Biochemist: The target is the bacterial addiction module toxin RelE: MTYRILYTEEAARRIGKLDKAVKERVGKAIKKLSEQPELGKRLTGLLSDRWSYRVGDWRILYKVKKNEVLILILTVGHRREVYDL

The starting antibody Fv, numbered sequentially along each chain, is: VH: QVQLQQSGPRLVRPSQTLSLTCAISGDSISTEHNLWSWIRQSPSRGLEWLGRTAWDDEWRNKYAVSVESRITVNPDTSRNQFTLQLNSVTPEDTALYYCALAEAGSPDLIIFEYWGQGTLVTVSS VL: QSALTQPASVSGSPGQSITISCTGTSSDVGRYKYVHWYQQHPDKAPKVLLYEVSIRPSGVSSRFSGSKSGNTASLTISGLQAEDQADYHCQSALSSRRIVFGGGTKLTVL

A model of the two together, with the target as the first chain:
């Protein structure tokens, strides 16, 4: 089962600003998630409807909407921006 | 269910170091995406984020600019706790200090869901 | 000083609706994407009341609602009750190292 992928405005903007090599790796990871959405790590607490998938030093934050067979890509960020630190 | 229990002295003299401990139960301090944070509250400044430590293949710290020259937040994995050290305190550091756990969804989505009970620290001669 | 401005106090009578504002500076217009609200009763730690502008955690009454227009977020409490008397704080983040709380609003139920 292959999920449809939608992007928030923020996610599209941040992906568009990535270096070519990183963008290619992120795109490959998103395709993988479309086939296996639970490969990421589910967040806990109030944000538990979200998942995070690691691509090297980058994180893809997304929601899985099983009833709609849909993945919503919320943002992509460098781990240093979240944990930097 | 995460619970945060604070301990430490309530009275500190000017120029000394303020030290507080926050013990964690119901989760590991080494859990990714968790920001183990210190926040203080005073009548004049309200709630003020001071800094945090987080695990992401290594311990990474971030501090508020206003205190970054004086603050250290240290994890202690063996005791599942974290500490605040604030050096060279003045009476303006008198406040109610909280530890808190923030969940981070992205750099601009940070929510403080769990809070310690608070410790009122008075800085006075 | 806070980059998020709240009124210092608000009051209302039981059964009324009140609104507490949280406004970012004009230099940060559009930068406060997510605003969260905390309720703090006397001698208690804050607790999350609303997150991401308008989402209620489980156990929070539907009498609490949130909205955002431009750089102003609003918390509305309908059907005001005595136990709503508390301090209310808004919070946002411009980055993982710029966590901003509003100055806080004391709500008095008359």
């Amino acid at each position: 089962m292959t999920y449809r992928i939608l992007y928030t405005e923020e996610a599209a903007r941040r992906i568009g600003k990535l270096d070519k090599a990183v963008k290619e790796r992120v795109g490959k990871a998103i395709k993988k998630l479309s086939e296996q959405p639970e490969l990421g790590k589910r967040l806990t607490g109030l944000l538990s409807d979200r998942w995070s998938y690691r691509v090297g030093d980058w994180r893809i934050l997304y929601k899985v909407k099983k009833n709609e067979v849909l993945i919503l890509i919320l943002t992509v960020g460098h781990r240093r921006e979240v944990y930097d630190l | 269910q995460v619970q945060l229990q604070q301990s430490g002295p309530r009275l500190v003299r000017p120029s000394q170091t303020l030290s507080l401990t926050c013990a964690i139960s119901g989760d590991s301090i080494s859990t990714e995406h968790n920001l183990w944070s210190w926040i203080r509250q005073s009548p004049s400044r309200g709630l003020e984020w001071l800094g945090r430590t987080a695990w992401d293949d290594e311990w990474r710290n971030k501090y508020a600019v206003s205190v970054e020259s004086r603050i250290t937040v240290n994890p202690d994995t063996s005791r599942n706790q974290f500490t605040l050290q604030l050096n060279s305190v003045t009476p303006e550091d008198t406040a109610l200090y909280y530890c808190a756990l923030a969940e981070a969804g992205s750099p601009d989505l940070i929510i403080f869901e769990y809070w310690g009970q608070g410790t009122l620290v008075t800085v006075s001669s | 000083q806070s980059a998020l401005t709240q009124p210092a106090s608000v009051s209302g009578s039981p059964g009324q609706s009140i609104t507490i504002s949280c406004t970012g500076t004009s230099s940060d217009v559009g930068r406060y994407k997510y605003v969260h609200w905390y309720q703090q009763h006397p001698d208690k730690a804050p607790k999350v009341l609303l997150y991401e502008v308008s989402i209620r955690p489980s156990g929070v009454s539907s009498r609490f609602s949130g909205s955002k227009s431009g750089n102003t977020a609003s918390l509305t409490i309908s059907g005001l009750q005595a136990e709503d008397q508390a301090d209310y704080h808004c919070q946002s983040a411009l980055s993982s190292r710029r966590i901003v709380f509003g100055g806080g609003t004391k709500l008095t139920v008359l």

Structural biologist: All the structures and binding outcomes here are computed predictions, not measurements.

Biochemist: What does heavy-chain Glu113→Ile do in CDR-H3?

Structural biologist: Predicted binding is about unchanged. Isoleucine rests against target Gly45 and Leu46 but loses glutamate's hydrogen bond to the Leu46 backbone. Heavy-chain Glu103 picks up bonds to that stretch of backbone, which may compensate. The starting design remains the template.

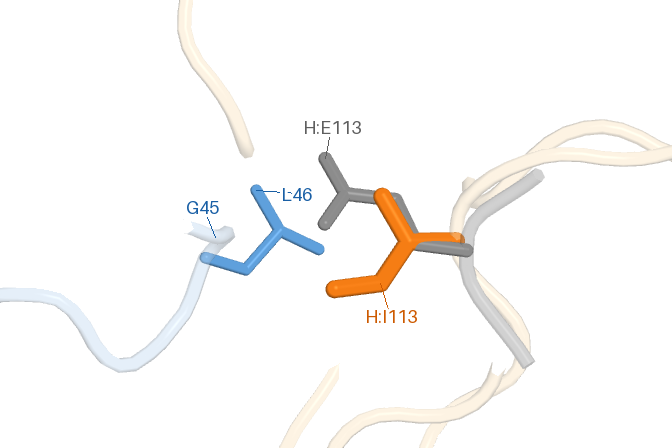
Heavy-chain Glu113→Ile beside target Gly45 and Leu46, with the old side chain gray, the new one orange and the target blue. Each close-up shows one of several predicted models, with close polar atoms joined by dashes; only those that persist from model to model count as bonds in the text.

Biochemist: And heavy-chain Ser106→Thr, in the same loop?

Structural biologist: It is computed to be neutral, so serine stays. Both residues only graze target Thr75 and Val82, and threonine adds just a faint contact with target Leu61.

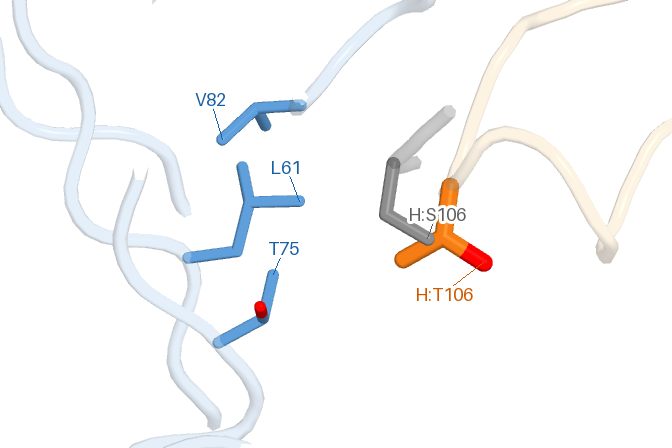
Heavy-chain Ser106→Thr near target Leu61, Thr75 and Val82.

Biochemist: What about heavy-chain Arg60→Met in CDR-H2?

Structural biologist: That is a predicted gain, and this mutant becomes the template. Arginine lies against target Leu85, close to the positive Arg79 and Arg80. Uncharged methionine settles against target Arg80 and Tyr83. Relief of repulsion plausibly outweighs the salt bridges that heavy-chain Asp56 and Asp57 lose with target Arg79.

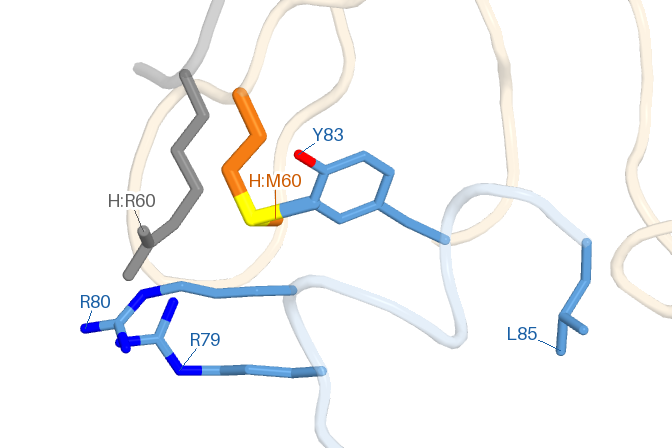
Heavy-chain Arg60→Met with target Arg79, Arg80, Tyr83 and Leu85.

Biochemist: How does light-chain Tyr51→Asp, in the framework, fare?

Structural biologist: The modelled interaction gets far weaker. Tyrosine covers target Leu46 and hydrogen-bonds to its backbone. The mutant cannot be placed reliably on the target, so I can only infer that a small, charged group is a poor partner for that leucine.

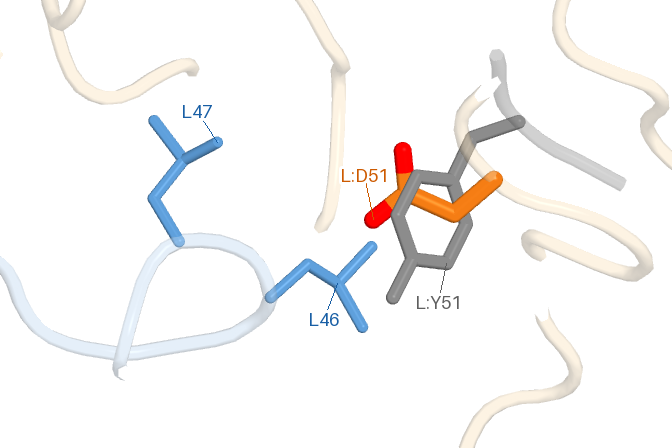
Light-chain Tyr51→Asp beside target Leu46 and Leu47.

Biochemist: What happens with light-chain Glu52→Arg in CDR-L2?

Structural biologist: It is expected to hurt. Glutamate forms a salt bridge with target Arg50. Arginine pairs with target Asp49 instead, but sits near the target's Arg50 and Lys63, where repulsion probably cancels that benefit.

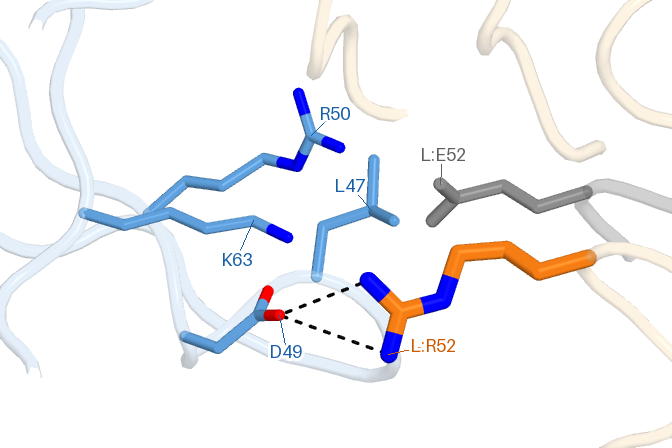
Light-chain Glu52→Arg among target Asp49, Arg50 and Lys63.

Biochemist: And heavy-chain Asp57→Arg in CDR-H2?

Structural biologist: The prediction hardly moves, and aspartate stays. Salt bridges to target Arg54 and Arg59 give way to one with the target's own Asp57, while target Arg59 and Arg79 lie close by. These contacts don't fully explain why the charge reversal is tolerated.

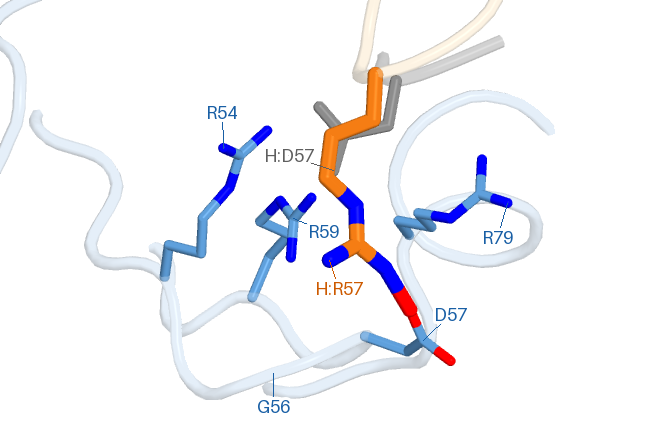
Heavy-chain Asp57→Arg with target Arg54, Asp57, Arg59 and Arg79.

Biochemist: What does light-chain Glu52→Tyr do?

Structural biologist: This mutant is predicted to bind far more weakly. Its modelled position is too uncertain to read contacts from. Neither tyrosine nor arginine can keep the salt bridge to target Arg50, which suggests that the negative charge matters here.

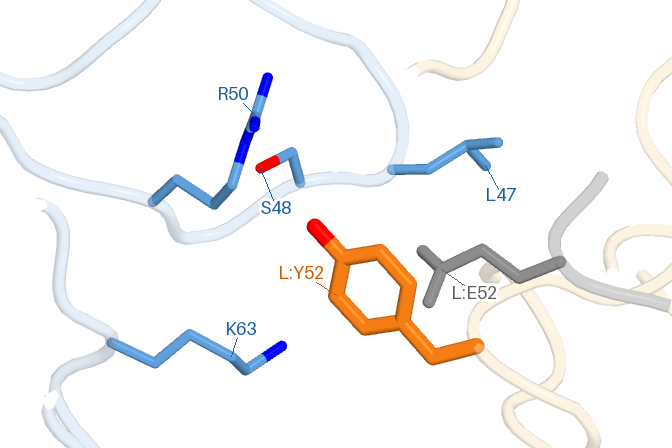
Light-chain Glu52→Tyr near target Leu47, Ser48, Arg50 and Lys63.

Biochemist: How about heavy-chain Glu103→Arg in CDR-H3?

Structural biologist: It is computed to be favorable and joins Met60 in the template. Glutamate contacts target Leu43 and Thr44, bonding to the Thr44 backbone. Arginine hydrogen-bonds to Thr44 and lies along both it and target Leu47. Its long stem and polar tip may suit this partly greasy, partly polar loop.

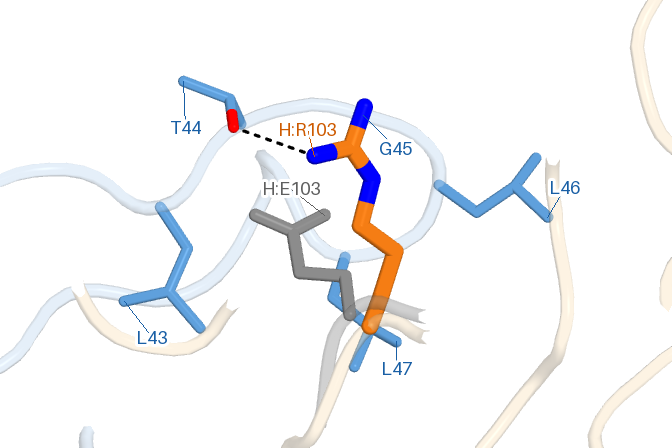
Heavy-chain Glu103→Arg along target Leu43 through Leu47.

Biochemist: And heavy-chain Gly105→His, nearby?

Structural biologist: That gives a predicted loss. Glycine only skims the target, whereas histidine meets target Leu43, Arg50 and Leu61 and bonds to the Trp51 backbone. However, heavy-chain Arg103 loses its contact with target Leu47, and heavy-chain Glu113 with target Gly45, so the added bulk may unsettle the loop.

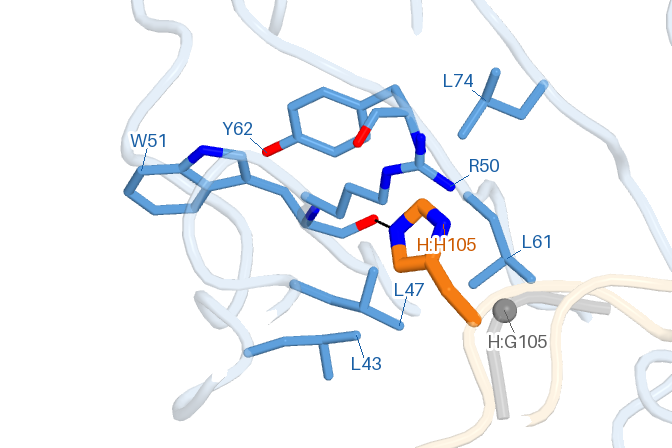
Heavy-chain Gly105→His with target Leu43, Arg50, Trp51 and Leu61.

Biochemist: What comes of heavy-chain Ile111→Glu, also in CDR-H3?

Structural biologist: The modelled interaction gets weaker. Isoleucine sits against target Leu47, while glutamate scarcely reaches Leu46 or Leu47. A carboxylate is probably a poor substitute for hydrocarbon beside these leucines.

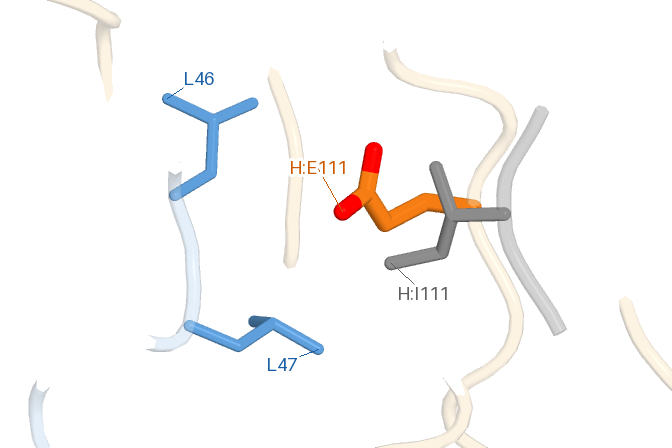
Heavy-chain Ile111→Glu beside target Leu46 and Leu47.

Biochemist: What about heavy-chain Ala104→Leu in that loop?

Structural biologist: This mutant is predicted to bind more tightly and becomes the template. Alanine only brushes target Leu43 and Leu47, but leucine reaches target Val82 and Tyr83, likely burying more nonpolar surface. Heavy-chain Arg52 and Ala54 also gain contacts with that tyrosine, although heavy-chain His33 loses a hydrogen bond to target Ser52.

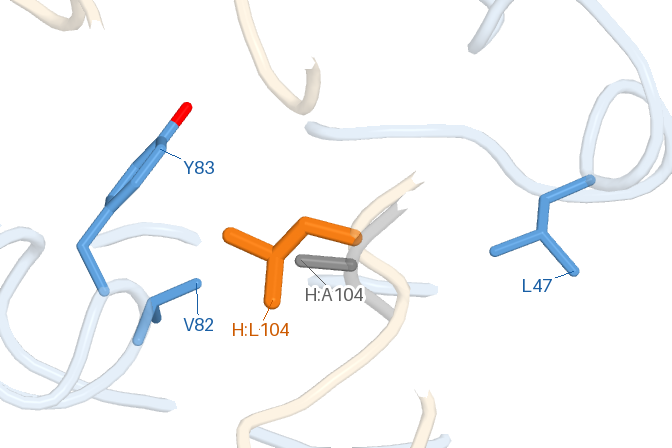
Heavy-chain Ala104→Leu with target Leu47, Val82 and Tyr83.

Biochemist: How does heavy-chain Arg103→Tyr compare?

Structural biologist: It is computed to be unfavorable. The ring lies against target Thr44, Gly45 and Leu47 but lacks arginine's hydrogen bond to Thr44. Packing alone seems not to replace that bond.

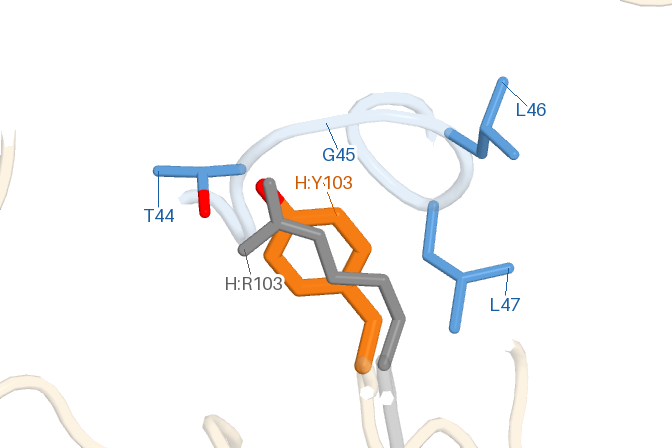
Heavy-chain Arg103→Tyr along target Thr44 through Leu47.

Biochemist: And heavy-chain His33→Gln in CDR-H1?

Structural biologist: The edit is expected to hurt. Histidine nestles against target Leu43, Ser52 and Leu61. Glutamine keeps the backbone hydrogen bond to target Tyr83 and bonds to Ser52, but gives up Leu61. Heavy-chain Arg103 also loses packing, so the flat ring may fit this region better.

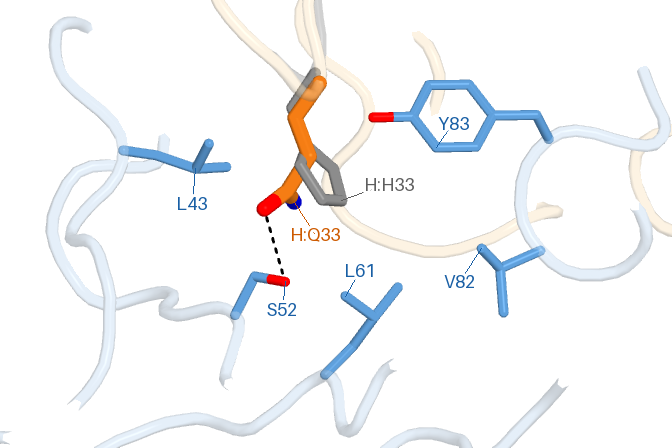
Heavy-chain His33→Gln with target Leu43, Ser52, Leu61 and Tyr83.

Biochemist: What does heavy-chain Arg103→Asp do?

Structural biologist: Weaker binding is predicted. Aspartate still touches target Leu47 but leaves Thr44 and bonds to the Leu46 backbone, while light-chain Tyr51 loses its own bond there. The short side chain may lack the reach that serves arginine.

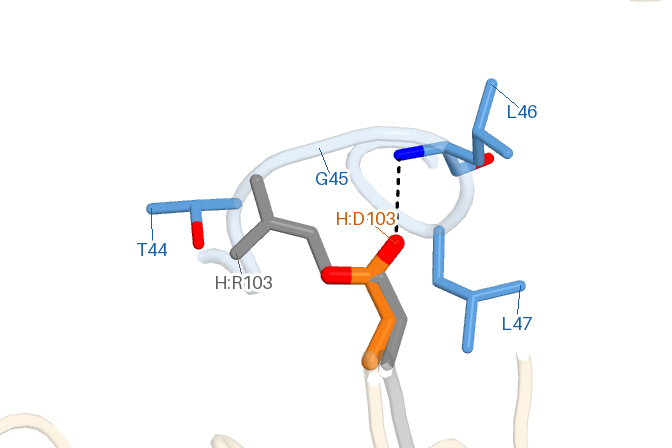
Heavy-chain Arg103→Asp beside target Thr44, Leu46 and Leu47.

Biochemist: How about light-chain Ser96→Pro in CDR-L3?

Structural biologist: It is a predicted loss. Serine grazes target Tyr83 and Asp84, and proline only Asp84. Such faint contacts don't explain the result, though proline might restrict the loop's shape.

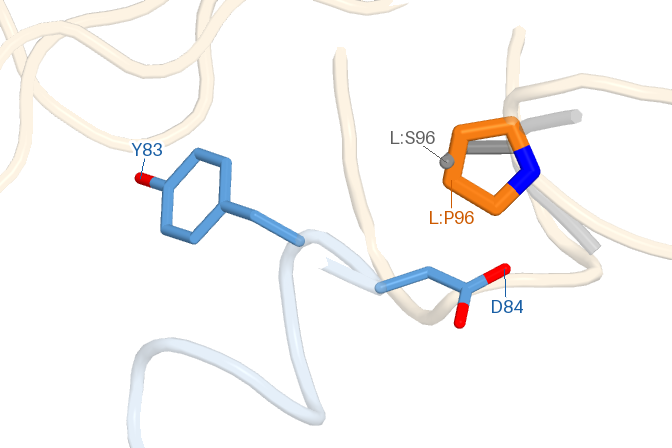
Light-chain Ser96→Pro near target Tyr83 and Asp84.

Biochemist: And heavy-chain Trp55→Phe in CDR-H2?

Structural biologist: The modelled interaction weakens. Either ring makes only glancing contact with target Tyr83, so the interface offers no clear reason.

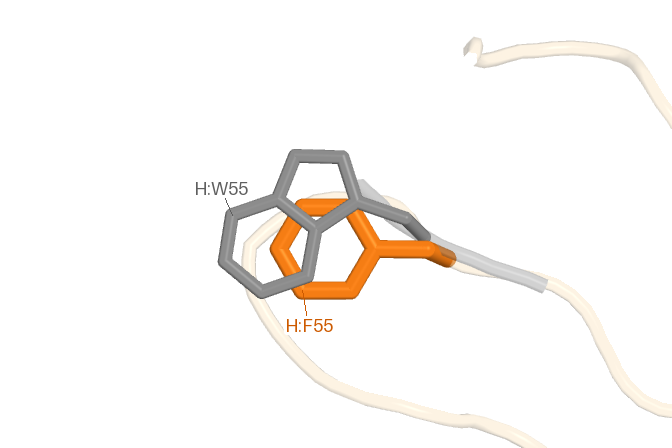
Heavy-chain Trp55→Phe, with no target residue close enough to draw.

Biochemist: What happens with heavy-chain Asp27→Ala in CDR-H1?

Structural biologist: Computed binding stays about level, so the template is kept. Aspartate only brushes target Thr44 and alanine makes no lasting contact, suggesting a peripheral position.

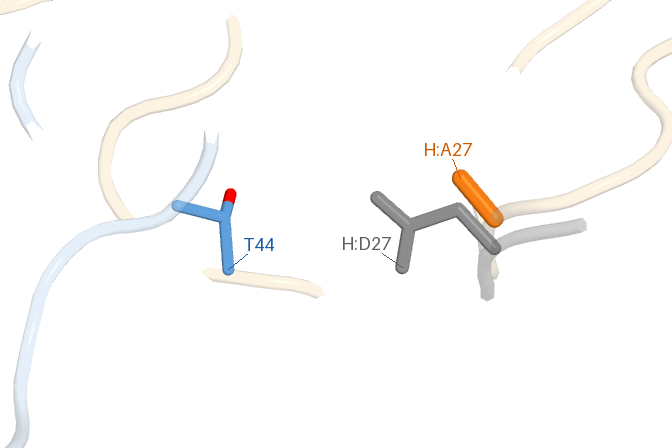
Heavy-chain Asp27→Ala near target Thr44.

Biochemist: Which design comes out best overall?

Structural biologist: The one carrying heavy-chain Arg60→Met/Glu103→Arg/Ala104→Leu. It is predicted to bind far more tightly than the start, and its interface is modelled with confidence.

Its sequence is: VH: QVQLQQSGPRLVRPSQTLSLTCAISGDSISTEHNLWSWIRQSPSRGLEWLGRTAWDDEWMNKYAVSVESRITVNPDTSRNQFTLQLNSVTPEDTALYYCALARLGSPDLIIFEYWGQGTLVTVSS VL: QSALTQPASVSGSPGQSITISCTGTSSDVGRYKYVHWYQQHPDKAPKVLLYEVSIRPSGVSSRFSGSKSGNTASLTISGLQAEDQADYHCQSALSSRRIVFGGGTKLTVL

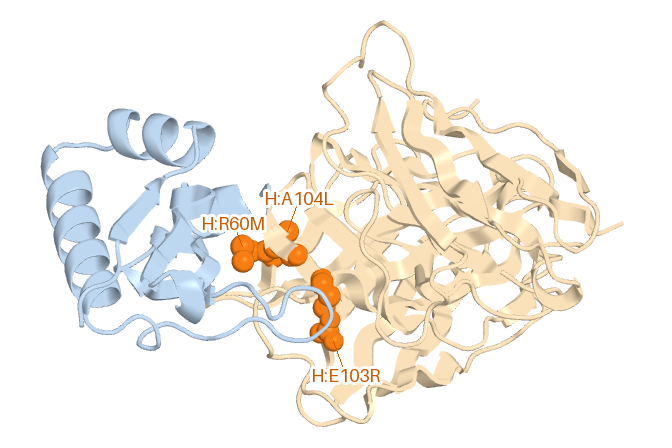
The whole final complex, with the target pale blue, the binder pale orange and side chains that differ from the start as orange spheres.

Biochemist: So what does this target want from a binder?

Structural biologist: The predictions favor nonpolar cover on two patches. In one, target Leu46 meets light-chain Val48, Tyr51 and Pro57, with the tyrosine also bonding to its backbone, while target Leu47 meets heavy-chain Leu109 and Ile111. Alongside, heavy-chain position 103 does best with a long hydrogen-bond donor spanning target Thr44 and Leu47. The other patch, around target Val82 and Tyr83, favors sizeable hydrophobic side chains such as heavy-chain Met60 and Leu104. Heavy-chain His33 adds a ring against target Leu43 and Leu61.

Acidic residues match the target's arginines: light-chain Glu52 pairs with Arg50, and heavy-chain Glu32, Asp56, Asp57 and Glu58 face the cluster of Arg54, Arg59, Arg79 and Arg80, although heavy-chain position 57 tolerates reversal.

The predictions argue against positive charge at heavy-chain 60, losing the acid at light-chain 52, and acids in place of light-chain Tyr51 or heavy-chain Ile111. They also favor keeping heavy-chain Gly105 small and, for less clear reasons, retaining heavy-chain Trp55 and light-chain Ser96.